# Changes to a minibinder against a primase P4 domain protein

The surface covered by the binder was a helical face of a bacteriophage/plasmid primase P4 C-terminal domain-containing protein from Acidaminococcaceae, with nonpolar side chains set among charged and polar ones. The target sequence may represent a single domain of that protein. All structures were predicted, and every outcome was computed from those models rather than measured.

Target: MRKSKVVTLMNYNLTDFGNAERLHDMFGKTWKYLEEYKTWLHWDGHHWKSKNTLQACWAAAEAFQTLAEEIYKLPAPEDKWELERRLRIMTWLQRSKCNFRSKNALLFLRGMLESGQF

Starting binder, 93 residues: MSEERRKAIEEIKKYLKILEEMKDDEDARELLIAIAVKYYLKAKLFEKLDTFLNKYGVEEEMKELIKKIAKNKGLRKLYVELVEDRVEEKESQ

This is the structural model for those sequences.
């Protein structure tokens, strides 16, 4: 992942909506939600595969972990503000990997994908 | 720096006891872990810091960030200042 994208993902708010914005950017067009069937679709590189809510939560948790990995690889913080910011974001991402937080983020993501605005 | 190290070790023992006895309060637990990390950094007890982080379930990504902090004198100083500021804010309430 490019450093500029990591910075963009860090800049979203530390909220469930901000997490949905992270997922929207990280998933790209590889995830869709079908309201009529209340199911997720995931592109595996060859086919669209149906995914239930728990599987989508797992994918969200993996995305948050991937972002956390990219953050610790960034060059050393230059000041106290940047150090504090990284620690806060890392804590938020760790908390975000639970089912409750991931489900909330996915609810906002469904809305973004349905509206076509993200 | 034997006296500073000795004082830090005493504080670590105190916070370990609190962490072992506390009820689940995620915010309080995270603050107590941060305070303990501060004292491990001040005492330069880096192997014991790693053991502590593993024992209290600090995730690998946060642990790797803390390790990067521990390797850099300037970052250790900034981390200590951040934790002390948080403690002062709590005590002023």
């Amino acid at each position: 992942m490019r450093k500029s994208k990591v910075v963009t993902l860090m800049n979203y708010n530390l909220t469930d909506f901000g997490n949905a914005e992270r997922l929207h950017d990280m998933f790209g067009k590889t995830w869709k939600y079908l309201e009529e069937y209340k199911t997720w679709l995931h592109w595996d590189g060859h086919h669209w595969k149906s995914k239930n809510t728990l599987q989508a939560c797992w994918a969200a948790a993996e995305a948050f972990q991937t972002l956390a990995e990219e953050i610790y690889k960034l060059p050393a913080p230059e000041d106290k503000w940047e150090l504090e910011r990284r620690l806060r974001i890392m804590t938020w991402l760790q908390r975000s990997k639970c089912n409750f937080r991931s489900k909330n983020a996915l609810l906002f993501l469904r809305g973004m994908l349905e509206s076509g605005q993200f | 720096m034997s006296e500073e190290r000795r004082k830090a070790i005493e504080e670590i023992k105190k916070y370990l006891k609190i962490l072992e006895e506390m009820k689940d309060d995620e915010d309080a637990r995270e603050l107590l872990i941060a305070i303990a990390v501060k004292y491990y950094l001040k005492a330069k007890l880096f192997e014991k810091l790693d053991t502590f982080l593993n024992k209290y379930g600090v995730e690998e990504e946060m642990k790797e960030l803390i390790k990067k902090i521990a390797k850099n004198k300037g970052l250790r100083k900034l981390y200590v200042e951040l934790v002390e500021d948080r403690v002062e804010e709590k005590e002023s309430q």

Each step changed the best binder so far, called the parent, and was compared with it. The starting design had no reliable placement on the target, so its residues had no assignable contacts.

## Binder helices 2, 4 and 5

Step 1 combined E30->D in helix 2 with D85->F in helix 5. Predicted affinity decreased. The variant shortened one acidic side chain and made another aromatic, but it too lacked a dependable pose, leaving the cause unknown.

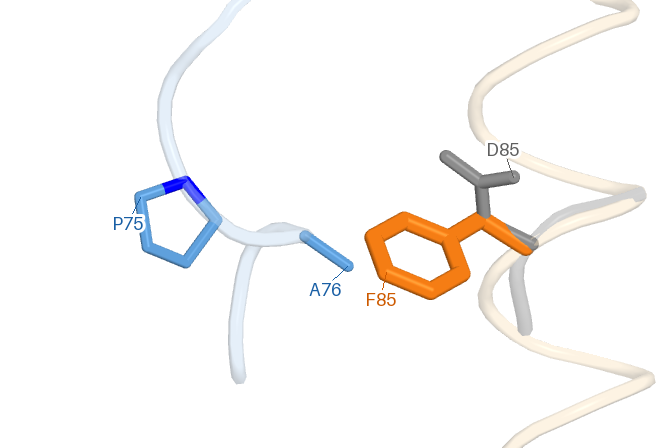
D85->F near target P75 and A76, with the old binder overlaid on the new pose, the old side chain gray, the new one orange and target residues blue. Throughout, dashed lines are the polar contacts of just the one model drawn; the text counts only contacts that most of the models share.

Step 2 removed charges from helix 4 through E61->V, E64->Q and K68->I. The calculation disfavored the set, and the binder's position remained uncertain.

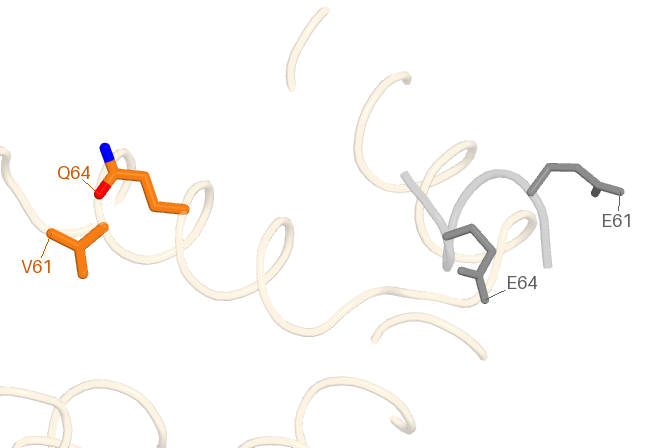
E61->V and E64->Q in an overlay, with no target residue near enough to draw.

Step 3 brought together E26->L in helix 2 and L75->F and L78->Q in helix 5. This variant was expected to be a weaker binder, with no trustworthy contacts to explain why.

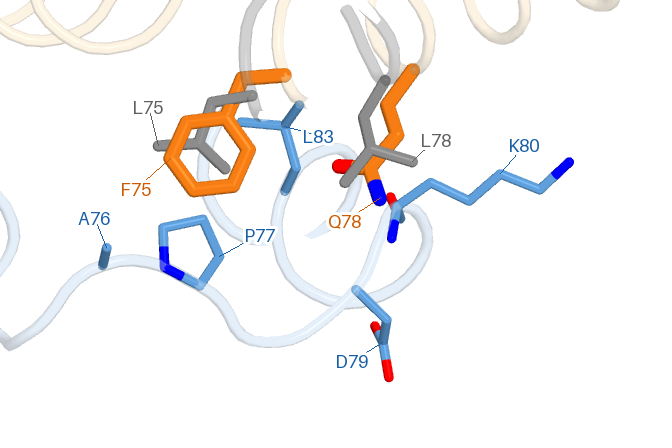
L78->Q and L75->F beside target A76, P77, K80 and L83.

Step 4 placed rings in the loop before helix 4 (E59->Y) and in the helix itself (M62->H). The modelled interaction got weaker, and no settled pose emerged.

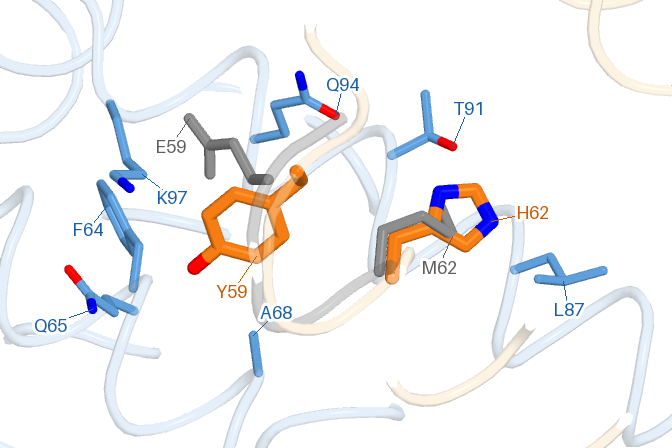
E59->Y and M62->H with target Q65, L87, T91, Q94 and K97.

Step 5 reversed a charge in helix 2 with E26->K and enlarged a helix 4 side chain with I69->Y. The pair was predicted to be damaging, again without a clear placement.

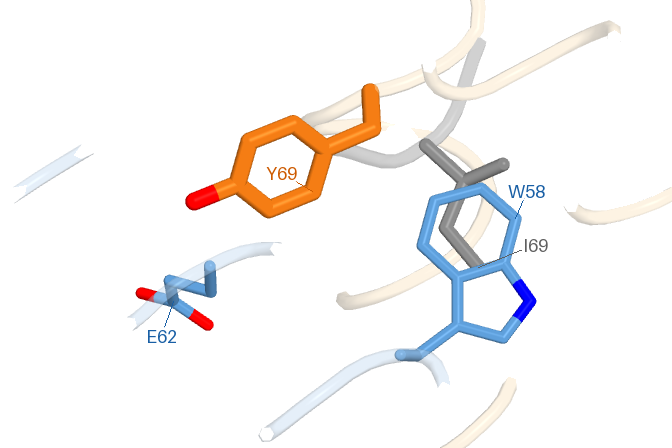
I69->Y near target W58 and E62, with the old binder overlaid on the new pose.

Step 6 changed neighbors in helix 4, E61->A and M62->R. Predicted affinity fell and the pose stayed unresolved, so the starting design remained the parent.

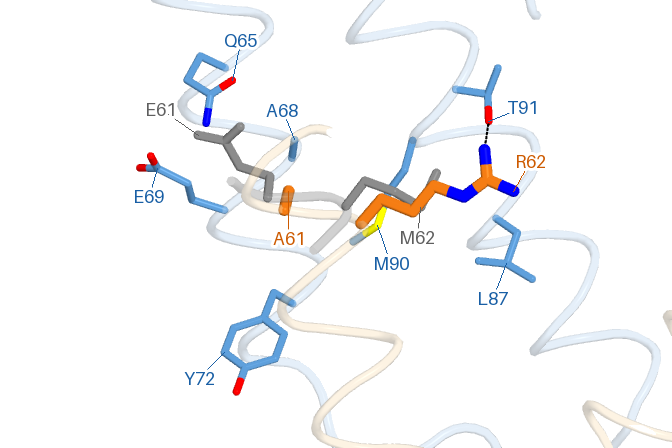
E61->A and M62->R with target A68, E69, Y72, L87, M90 and T91.

Step 7 paired E30->D in helix 2 with E64->K in helix 4. The calculation favored this variant, which became the parent. The binder now had a credible pose, with its D30 forming a salt bridge to target R95 and its K64 lying against target Y72. Lysine's long aliphatic stem suits an aromatic ring, and the charge reversal may have eased the approach to nearby target E69. Neither change was isolated, although step 1 showed that D30 did not guarantee a pose.

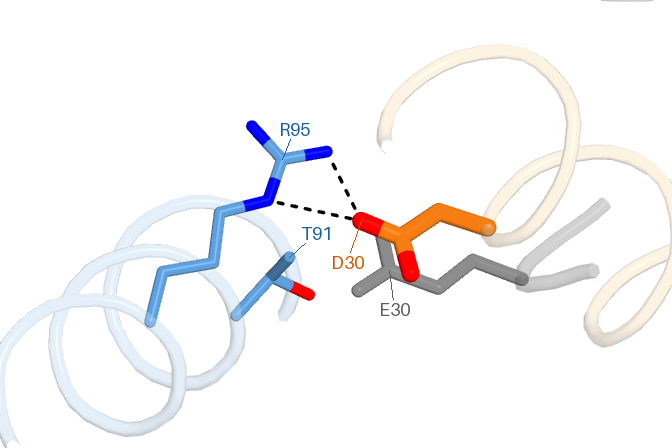
E30->D with target T91 and R95.

Step 8 made L82->I and D85->E in helix 5. Binder L82 had rested against target K80 and E84, while D85 had formed a salt bridge with target K80. Predicted affinity increased, and both changes were kept. I82 retained the leucine's contacts and added target L83, while E85 held the bridge despite lying near the like charge of target E84. Better nonpolar packing or glutamate's longer reach could have been responsible.

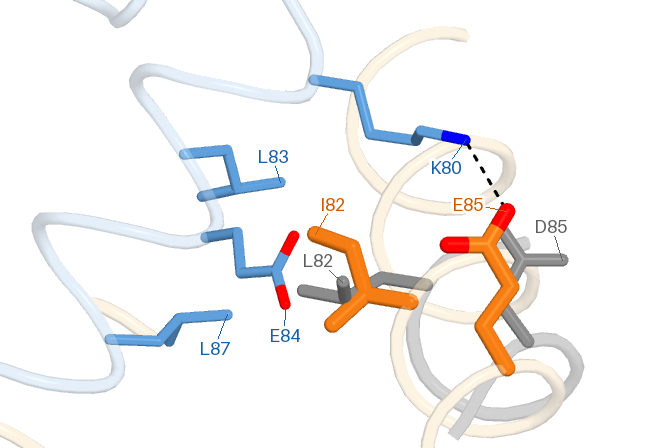
L82->I and D85->E with target K80, L83, E84 and L87.

## Target Y72 and R95

Step 9 tested K64->R, where the binder's lysine had packed against target Y72. The change was predicted to be tolerated but brought no gain, so K64 stayed. Arginine lay against the same ring, suggesting that either long, positive side chain could serve.

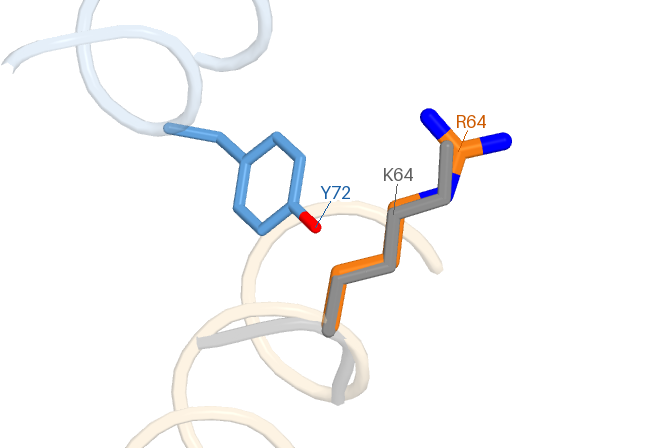
K64->R beside target Y72.

In step 10, E26->D shortened a helix 2 residue that had both packed against target R95 and formed a salt bridge with it. The modelled interaction was about as strong as before, and the parent kept E26. The aspartate made a backbone hydrogen bond to R95 instead. The lost bridge may have been dispensable because binder D30 could pair with the same arginine.

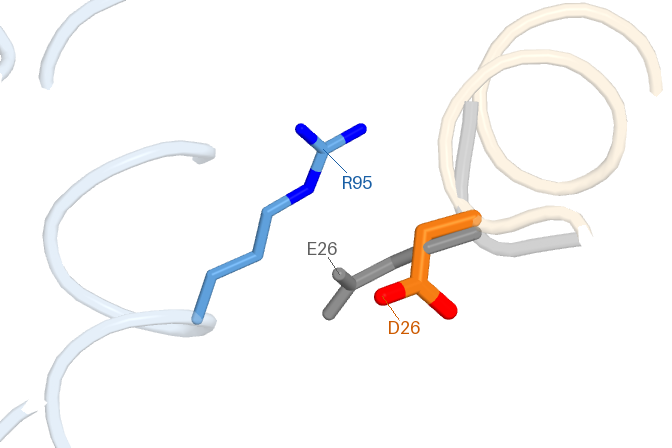
E26->D beside target R95.

## The binder loop and helices 4 and 5

Step 11 combined V58->Q in the loop with K64->Y. The valine had only grazed target Q94, and the lysine had lain against target Y72. Predicted affinity dropped sharply, and both changes were discarded. With no reliable pose left, the loss could not be divided between the polar loop residue and the removal of the positive charge.

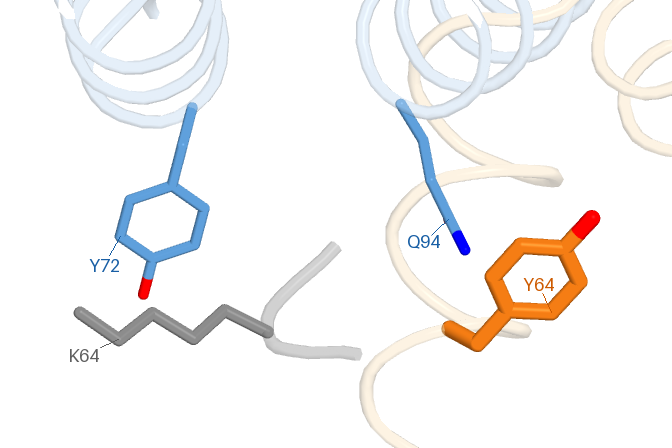
K64->Y overlaid on the parent's pose, with target Y72 and Q94.

Step 12 introduced M62->E and L75->Q. Binder M62 had packed against target L87, M90 and T91, and binder L75 against target P77. The variant was expected to be a much weaker binder and was dropped. Its placement became uncertain, plausibly because charged and polar groups suited these largely nonpolar patches poorly, though neither change was tested alone.

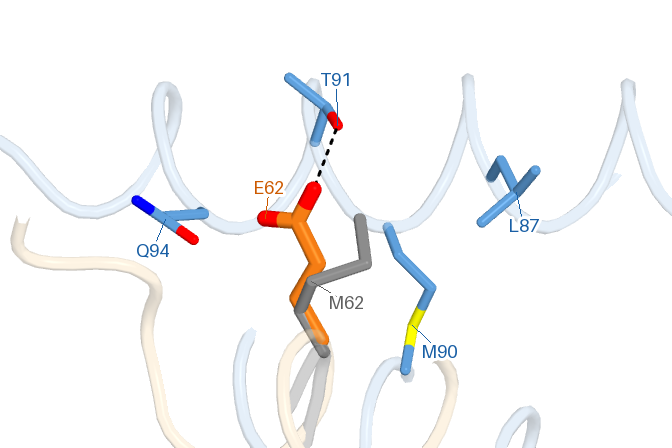
M62->E with target L87, M90, T91 and Q94.

Step 13 made L75->W alone, enlarging the helix 5 side chain that touched target P77. The calculation disfavored it, and leucine was retained. Tryptophan reached target A76 as well as P77, and binder D30 gained packing against target T91. These added contacts did not explain the decline.

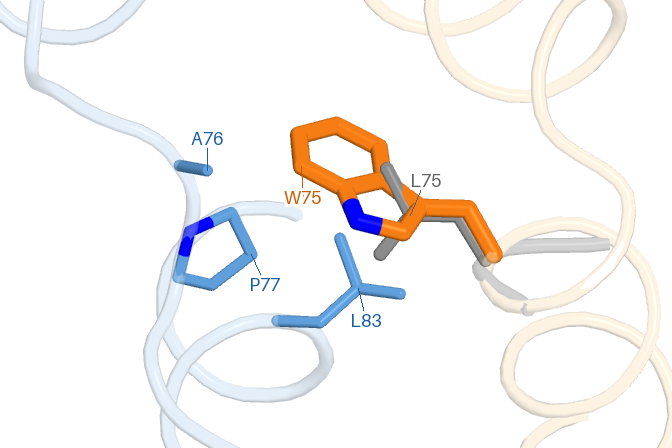
L75->W with target A76, P77 and L83.

Step 14 applied V58->S to the loop residue that brushed target Q94. The modelled interaction got far weaker, so valine stayed. The binder no longer had a dependable pose, an effect out of proportion to so faint a contact. Valine may have supported the loop's shape or the binder's own packing, which would also fit the loss with glutamine in step 11.

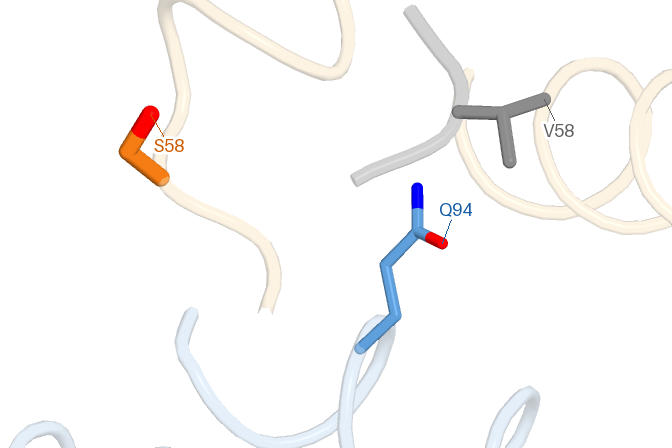
V58->S overlaid on the parent's pose, with target Q94.

## Binder helices 1, 3 and 4

Step 15 made E61->P near the start of helix 4. The glutamate had packed against target A68 and E69, placing its negative charge close to that of E69. The change was predicted to be advantageous and was carried forward. Proline kept both packing contacts and added target Y72 and M90.

Nearby, binder E60 gained a backbone hydrogen bond to target Q65, K64 a salt bridge to target E69, and L65 packing against target Y72. Binder K68 lost its hydrogen bond to the backbone of target Y72, and I69 lost contact with target L83. Proline probably helped by relieving repulsion while supplying a compact ring that fits the first turn of a helix. Valine and alanine had also removed this charge in steps 2 and 6, but alongside other changes and in a parent without a settled pose.

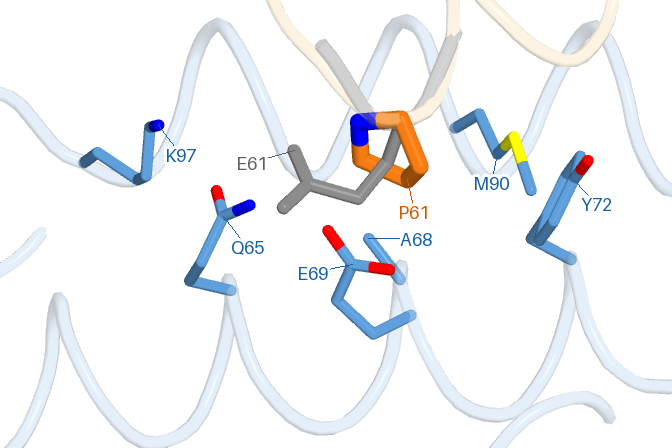
E61->P with target Q65, A68, E69, Y72 and M90.

Step 16 combined E21->K in helix 1, K48->E in helix 3 and M62->L in helix 4. The first two positions had no persistent target contact, whereas the methionine had packed against target L87, M90 and T91. Predicted affinity rose, and all three changes were kept. L62 touched only target T91, but binder L65 and I69 gained packing against target L87, and K21 and E48 still made no lasting contact. Leucine may have let its neighbors settle closer, although indirect effects of the charge swaps could not be excluded.

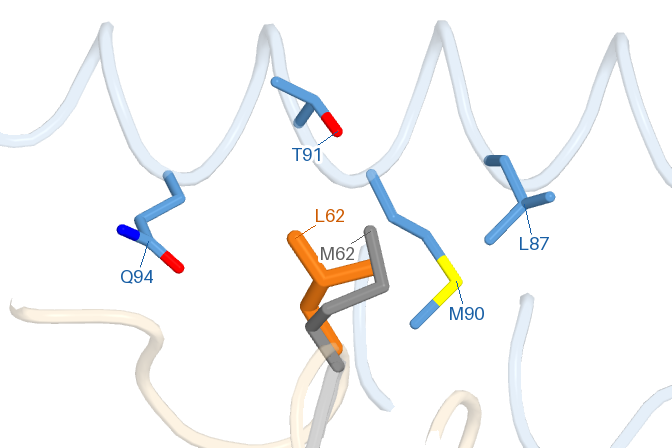
M62->L with target L87, M90, T91 and Q94.

## The whole interface

The step 16 design was the best overall. It had a confidently modelled interface and was expected to be a far stronger binder than the start. It carried E21->K, E30->D, K48->E, E61->P, M62->L, E64->K, L82->I and D85->E.

Final binder: MSEERRKAIEEIKKYLKILEKMKDDEDARDLLIAIAVKYYLKAKLFEELDTFLNKYGVEEPLKKLIKKIAKNKGLRKLYVEIVEERVEEKESQ

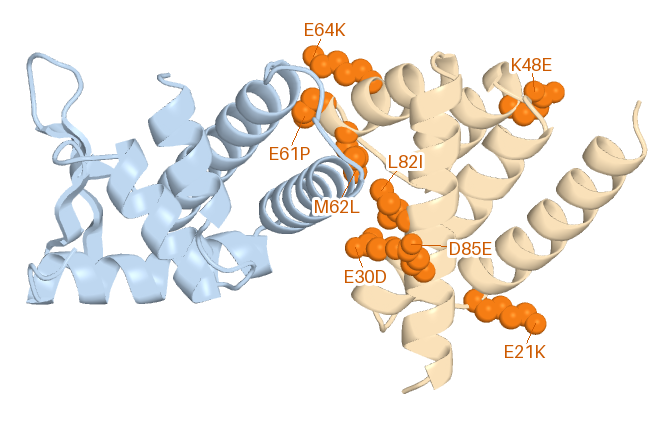
The final complex, with the target pale blue, the binder pale orange and side chains that differ from the start as orange spheres.

## What the predictions favored at this surface

The predictions favored a nonpolar center, with binder P61, L62, L65, I69, L78, Y79 and I82 covering target A68, Y72, L83, L87, M90 and T91. Position 61 did better with proline than with an acid facing target E69. Position 64 suited a long, positive side chain against target Y72, and lysine there also paired with target E69.

Around this center, the models placed acids opposite the target's basic residues: binder E26, D27 and D30 at R95, E59 at K97, and E81 and E85 at K80. The binder loop made backbone hydrogen bonds to target Q94 and Q65. Several of these contacts were never tested individually, and like charges remained close between binder E85 and target E84, and between binder R86 and target R88.

The calculations argued against polar replacements for binder V58, despite its minimal target contact, and against tryptophan at position 75. Charged or polar residues at positions 62 and 75 were also disfavored, though only in combination with other changes.